# Reading a minibinder's interface with YdaF

The starting design is a 64-residue helical minibinder that rests its first helix against the putative ribosomal N-acetyltransferase YdaF. All structures and binding effects here are computed, and none is measured.

Target sequence: MNTPFPEIMTERLHLRAATPADAEDMLRYLSDPEVMKHTGMEPFQNTEDVLDEINWYHSLVEEDSGIRWGITLKGTGKMIGSCGFHNREKKHFRAEVGYELSPEHWGKGIASEALRAVVRYGFSHLRLERIEALIEPENEPSLRLVEKNGFLREGLLRHYEYGRGKFDDLYMYSILKEDIALADRVG

Starting binder: SSRREFYRYIRRKLKEKLKENGEEVKEVLGVDPDQPEEIDLIPDDKLLELMREVMRVIKEKREE

The two are predicted to dock like this:
């Protein structure tokens, strides 16, 4: 028997699995060039593209290589973004975090609320010891987001990715399980 | 953050489709089933279009 998808409730958010019923909601933000600007992806064109995204989320769980939650608002149930882990290395107790959020919901602390909940889940339920984020230097909102949530910049990975006809540098950020435990005790 | 893992997933699915449906998928991708690693050379920005074409061709074959 497979375990049910682990849902997370926060003050404003219900983090849950994405399903095909969410595809139109998801297309609204995945087709937005500003949302996709720093992802290394072209904006999605239709719901068939979104079904591939949903299937990728499901594959993370099936292969034990990650887990990606859809972000929904408690009041509407509409999917407005995603946050979760991929590239999980179980032998090394680490994973990479990724996220996006519909522009309508920027500047309200929603991404931080989701990220914090997902990070704590990773440490407490997935036995992670290290969570990484790889962020383009030009993605200032994402840099501020992870820094505000306790990630430390480790360095610049030069020409780390190739996409859309160019090489991209990425900052490596990380947070350790012990960083959260220490912050909770001392403040 | 980067979505490179999504594109890696799409490439894996294309390789699976090529293996399972050789002739039809070979025509769409221009990749020999015996050399699936050439899918890794397809630019990221073409992968979703090609996935859509591959799935259309496979569906048409099943309906014959």
């Amino acid at each position: 028997m497979n375990t049910p998808f682990p849902e997370i409730m926060t003050e404003r958010l219900h983090l849950r699995a994405a399903t095909p019923a969410d595809a139109e909601d998801m297309l609204r933000y995945l087709s937005d060039p500003e949302v996709m600007k720093h992802t290394g992806m072209e904006p999605f064109q239709n719901t068939e593209d979104v079904l591939d995204e949903i299937n990728w989320y499901h594959s993370l769980v099936e292969e034990d290589s990650g887990i990606r939650w859809g972000i929904t608002l408690k009041g509407t149930g509409k999917m407005i973004g995603s946050c979760g882990f991929h590239n999980r290395e179980k032998k090394h107790f680490r994973a990479e975090v990724g996220y996006e959020l519909s522009p309508e919901h920027w500047g309200k602390g929603i991404a931080s609320e989701a990220l914090r909940a997902v990070v704590r889940y990773g440490f407490s339920h997935l036995r992670l010891e290290r969570i990484e984020a790889l962020i383009e230097p030009e993605n200032e909102p994402s840099l501020r987001l992870v820094e505000k949530n306790g990630f430390l910049r480790e360095g610049l990975l030069r020409h780390y990715e190739y996409g859309r006809g160019k090489f991209d540098d990425l900052y490596m950020y990380s947070i350790l399980k012990e960083d959260i435990a220490l912050a909770d005790r001392v403040g | 953050s980067s979505r490179r893992e999504f594109y890696r997933y799409i490439r894996r699915k294309l390789k699976e489709k090529l293996k399972e449906n050789g002739e039809e998928v070979k025509e769409v991708l221009g990749v020999d089933p015996d050399q699936p690693e050439e899918i890794d050379l397809i630019p990221d920005d073409k992968l979703l279009e090609l996935m859509r074409e591959v799935m259309r061709v496979i569906k048409e074959k099943r309906e014959e």

Binder helix 1 lies along the target helix carrying D52, E53 and W56. Just before it, binder R3 reaches toward target acids, while binder helix 3 meets target F44 and D49. Each trial mutates the working design, the best binder found up to that point.

## Helix 1 and the loop before it

In what direction, if any, would Y9→F move binding to the target?

Result: No direction; predicted binding stays about level. In helix 1, phenylalanine lies against target N55, W56 and S59 just as tyrosine does. Only a hydroxyl separates the two residues, so that group appears dispensable. The working design keeps Y9.

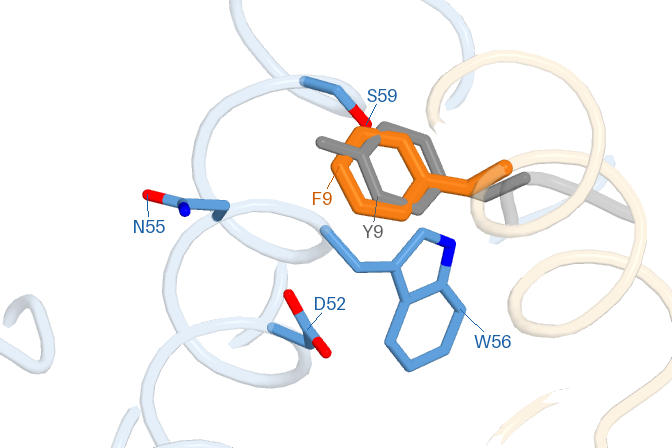
Y9→F beside target D52, N55, W56 and S59, with the old side chain gray, the new one orange and target residues blue. Dashes in these pictures mark polar contacts in a single prediction; a bond that most other predictions lack is treated as absent in the text.

Consider R3→A/I10→N. Does it raise, lower or preserve binding?

Result: It lowers predicted binding. Binder R3 forms salt bridges with target E53 and E100, rests on M41 and shares a backbone hydrogen bond with T39. Alanine only touches target G40 and M41. In helix 1, N10 hardly reaches target D52, which I10 packs against.

Relief from the like charge of target R68 and some rearranged contacts at the binder's tip evidently do not compensate. Either mutation could be responsible, and neither is kept.

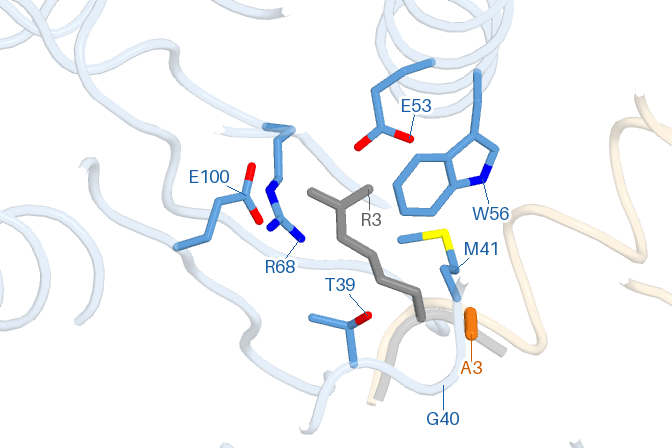
R3→A with target T39, G40, M41, E53, W56, R68 and E100.

Would F6→I disrupt binding?

Result: Yes, modelled binding weakens. Binder F6 projects from helix 1 among target M41, F44, D52, E53 and W56. Isoleucine loses F44 and D52, and binder I10 also slips off D52. Both side chains are hydrophobic, so the site probably needs the reach and flat face of the ring. F6 stays.

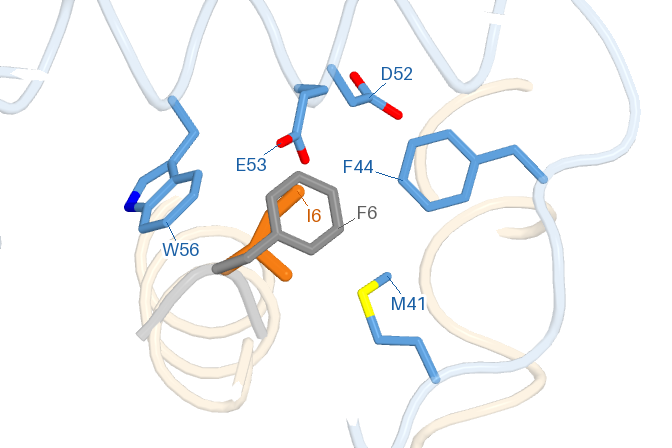
F6→I among target M41, F44, D52, E53 and W56.

## Where helices 1 and 3 meet the target

Which way, if any, would L48→I shift binding?

Result: Neither way; the prediction is much the same. This helix 3 position touches target F44 and D49 with either isomer, so moving the branch point seems to matter little. L48 remains for now.

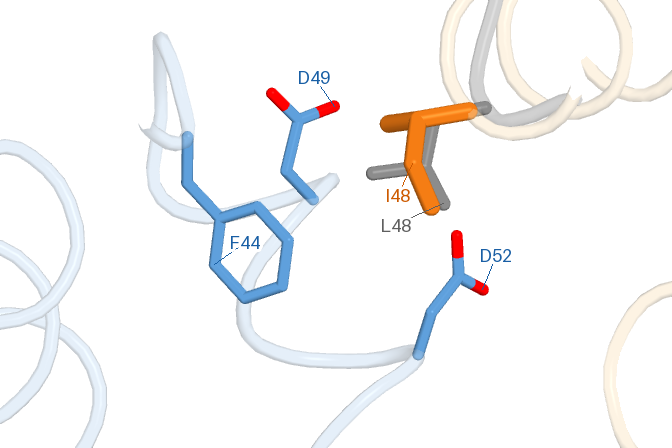
L48→I near target F44, D49 and D52.

Take Y9→R. Does it strengthen, weaken or preserve binding?

Result: It weakens predicted binding greatly. The binder no longer settles into a reliable position, so there are no new contacts to interpret. Since tyrosine and phenylalanine both serve here, the likely need is an aromatic ring against target N55, W56 and S59, which a flexible, charged arginine cannot supply. The mutation is dropped.

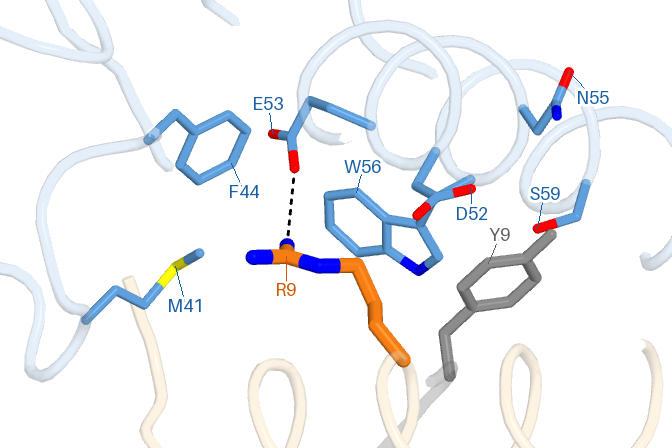
Y9→R with target N55, W56, S59 and their neighbours.

Would R4→W/E5→Y upset binding?

Result: No, computed binding looks undisturbed. At the start of helix 1, W4 gives up arginine's salt bridges with target E96 and E161 and only grazes E161. Y5 loses glutamate's contact with target W56, but still rests on H86 and N87 and adds a hydrogen bond to N87. The changes may offset each other, or both positions may be tolerant. Neither mutation is carried forward.

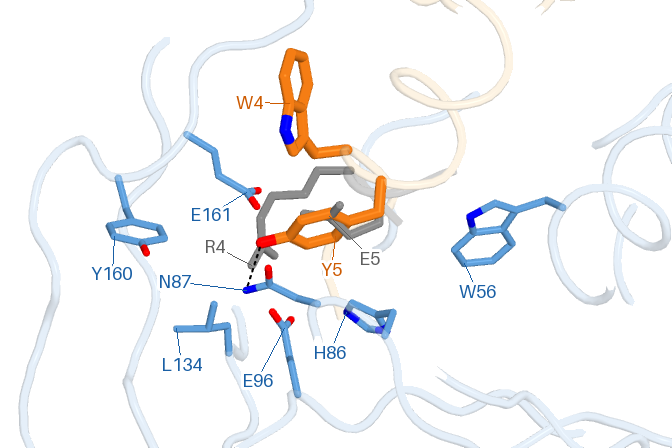
R4→W/E5→Y with target W56, H86, N87, E96 and E161.

## Polar surfaces facing the two helices

In what direction, if any, would M55→R move binding?

Result: Upward, by prediction. Binder M55, in helix 3, has no lasting contact with the target. Arginine packs against target E48 and forms salt bridges with E48, D49 and D52. A long, positive side chain suits this cluster of carboxylates, which plausibly explains the gain. R55 joins the working design.

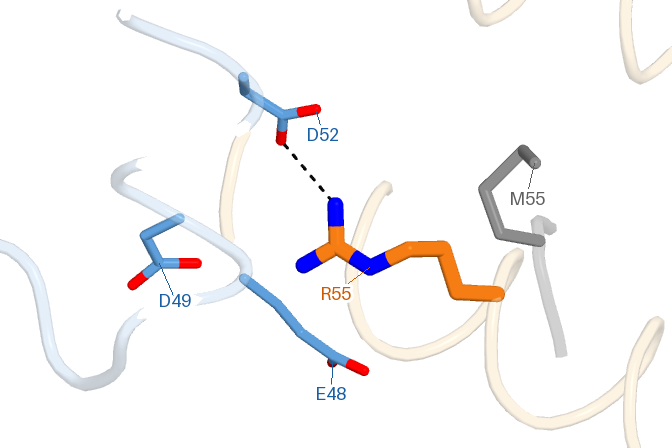
M55→R facing target E48, D49 and D52.

Consider E5→A. Does it raise, lower or preserve binding?

Result: It roughly preserves predicted binding. Binder E5 packs against target W56, H86 and N87. Alanine retains W56 and H86, and its backbone hydrogen-bonds to W56, while binder R8 picks up a hydrogen bond to N87. The glutamate therefore seems unnecessary, but removing it brings no clear benefit, and E5 stays for now.

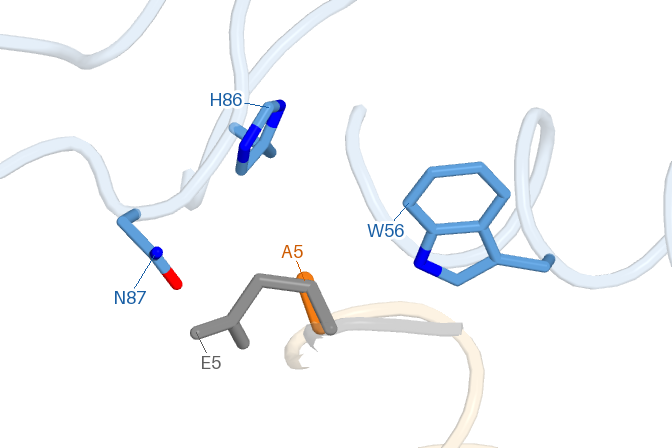
E5→A beside target W56, H86 and N87.

Would D45→E disrupt binding?

Result: No, expected binding hardly changes. Binder D45, in helix 3, rests against target R164. The longer glutamate keeps that contact and adds a hydrogen bond to the R164 backbone. Because R164 is in a loop, where bonds often compete with water, the addition may be worth little. D45 is retained.

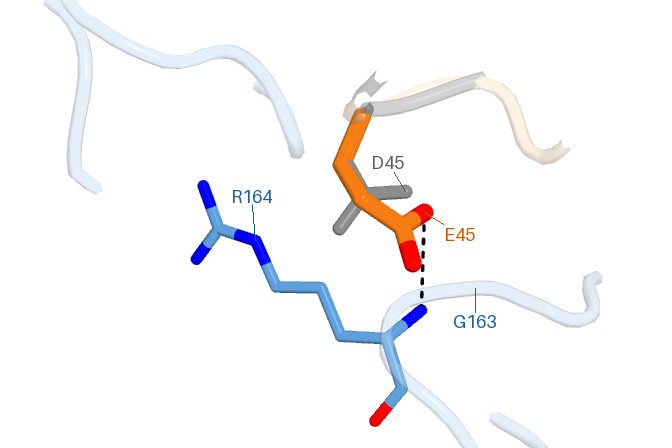
D45→E next to target G163 and R164.

Where, if anywhere, would R12→Q take binding?

Result: Nowhere much; the prediction holds steady. Binder R12, farther along helix 1, forms a salt bridge with target E63, which neutral glutamine scarcely touches. This lone charge pair apparently contributes little, unlike the cluster around binder R55. The working design is unchanged.

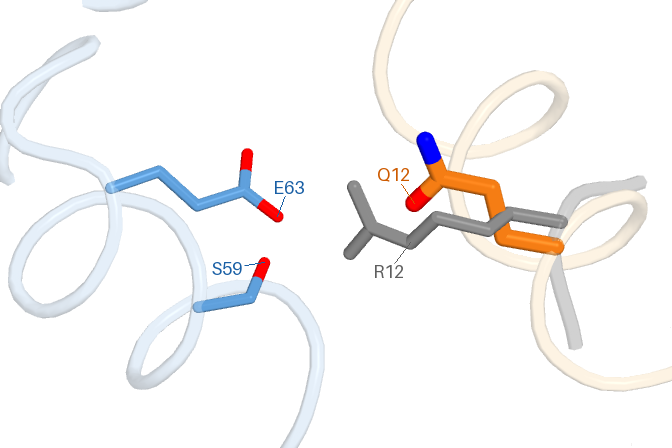
R12→Q near target S59 and E63.

## Around target M41 and W56

Now take E5→A/L48→M. Does it raise, lower or preserve binding?

Result: It raises predicted binding. Binder A5 again contacts target W56 and H86, with binder R8 bonding to N87. In helix 3, L48 touches only target F44 in the working design, whereas M48 lies against M41 and D49.

E5→A alone makes little difference to this same working design, so the gain points to L48→M, possibly in cooperation with A5. Unbranched, flexible methionine may reach target M41 in a way that leucine and isoleucine do not. Both mutations are carried forward.

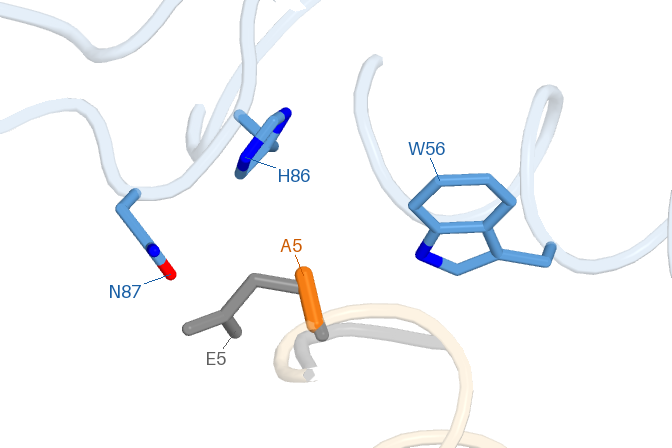
E5→A with target W56, H86 and N87.

Would F6→N/I10→A disrupt binding?

Result: Yes, predicted binding falls sharply. Binder N6 still touches target M41 and W56 and hydrogen-bonds to E53, but loses F44 and D52. A10, a turn along helix 1, loses its hold on target D52. Elsewhere, binder R4 loses its bridge to target E96, and binder M48 shifts from D49 to F44.

A new hydrogen bond seems a poor exchange for so much nonpolar packing. The outcome agrees with F6→I, though the blame cannot be divided between the two mutations. Both are discarded.

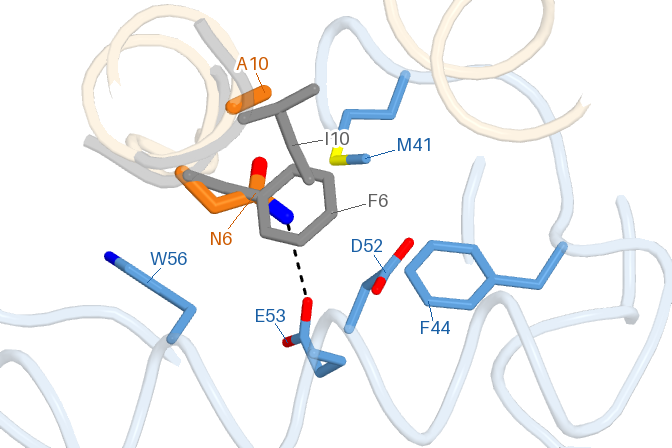
F6→N/I10→A among target M41, F44, D52, E53 and W56.

In what direction, if any, would A5→S/Y7→L move binding?

Result: None to speak of in the prediction. In helix 1, S5 hydrogen-bonds to target W56 and packs on W56 and H86, while L7 takes over tyrosine's contact with M41. Binder D44 now touches target G163, and binder D45 comes near the like charge of target E42. The local packing survives, which probably explains the tolerance. A5 and Y7 stay.

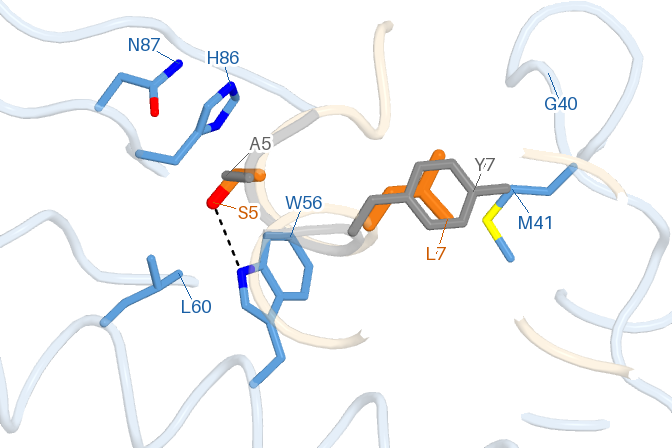
A5→S/Y7→L with target M41, W56, H86 and N87.

## Charged side chains along helices 3 and 1

Consider V54→A/K59→R. Does it improve, impair or preserve binding?

Result: It preserves modelled binding, more or less. Position 54 in helix 3 makes no sustained target contact as valine or alanine. Binder K59 makes none either, but R59 forms a salt bridge with target E48. Binder R55 already engages that acid, so another partner may add little. The pair is not adopted.

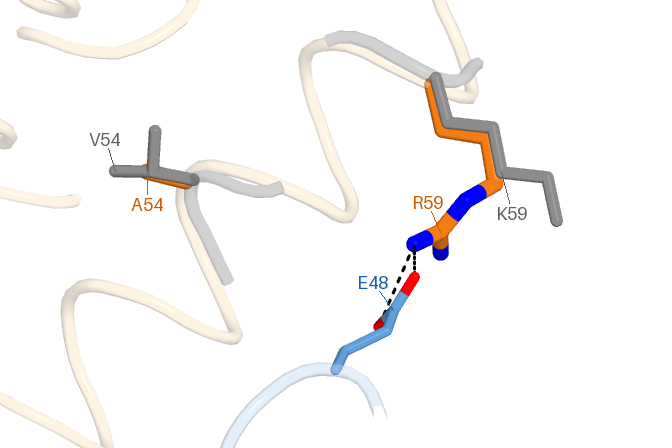
V54→A/K59→R with target E48.

Would R4→Q/R12→W disturb binding?

Result: No, predicted binding is about the same. Binder Q4 still touches target E161 but loses Y160 and the bridges to E96 and E161. W12 loses the bridge to target E63 and finds no regular partner. Binder R3 also loses its bridge to target E100, while binder S1 gains hydrogen bonds to E96 and E161.

Those new bonds may compensate, although earlier trials also suggest that neither helix 1 arginine is essential. The working design keeps both.

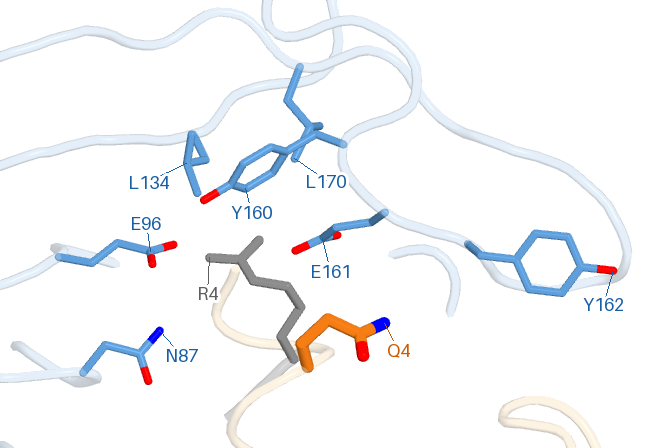
R4→Q with target E96, Y160, E161 and nearby residues.

Which way would D45→E move binding now that A5 and M48 are present?

Result: Neither way; the prediction again stays put. As before, glutamate keeps aspartate's contact with target R164 and adds a hydrogen bond to its backbone. The nearby methionine does not appear to make that bond more valuable, so D45 stays.

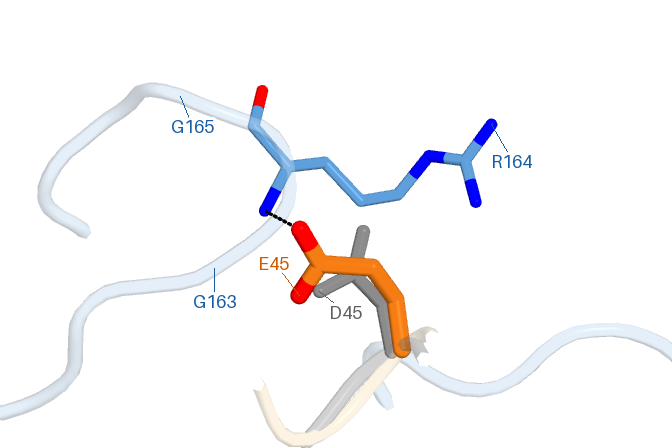
D45→E beside target G163, R164 and G165.

## What YdaF wants from a binder

The best design overall carries E5→A/L48→M/M55→R. It has a confidently modelled interface and is predicted to bind far better than the starting design.

Final binder: SSRRAFYRYIRRKLKEKLKENGEEVKEVLGVDPDQPEEIDLIPDDKLMELMREVRRVIKEKREE

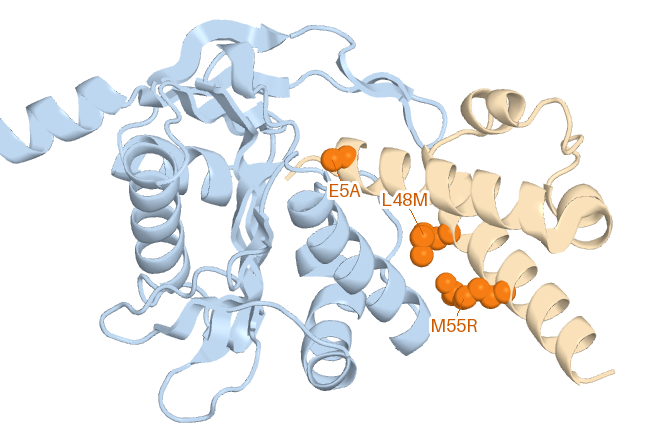
The final complex, with the target pale blue, the binder pale orange and side chains that differ from the start shown as orange spheres.

The predictions favor aromatic rings on helix 1: phenylalanine at binder position 6, among target M41, F44 and W56, and tyrosine or phenylalanine at 9, against N55, W56 and S59. On helix 3, they favor arginine at 55, facing target E48, D49 and D52, and methionine at 48, reaching M41, at least alongside A5. Binder R3 and I10 look worth keeping, though neither is tested alone.

Binder positions 4, 5, 7 and 12 appear more forgiving, and extra polar contacts from 45 or 59 bring no clear predicted gain. The changes to avoid are a smaller aliphatic or polar residue at 6, arginine at 9, and replacing R3 and I10 together with shorter or more polar side chains such as alanine and asparagine.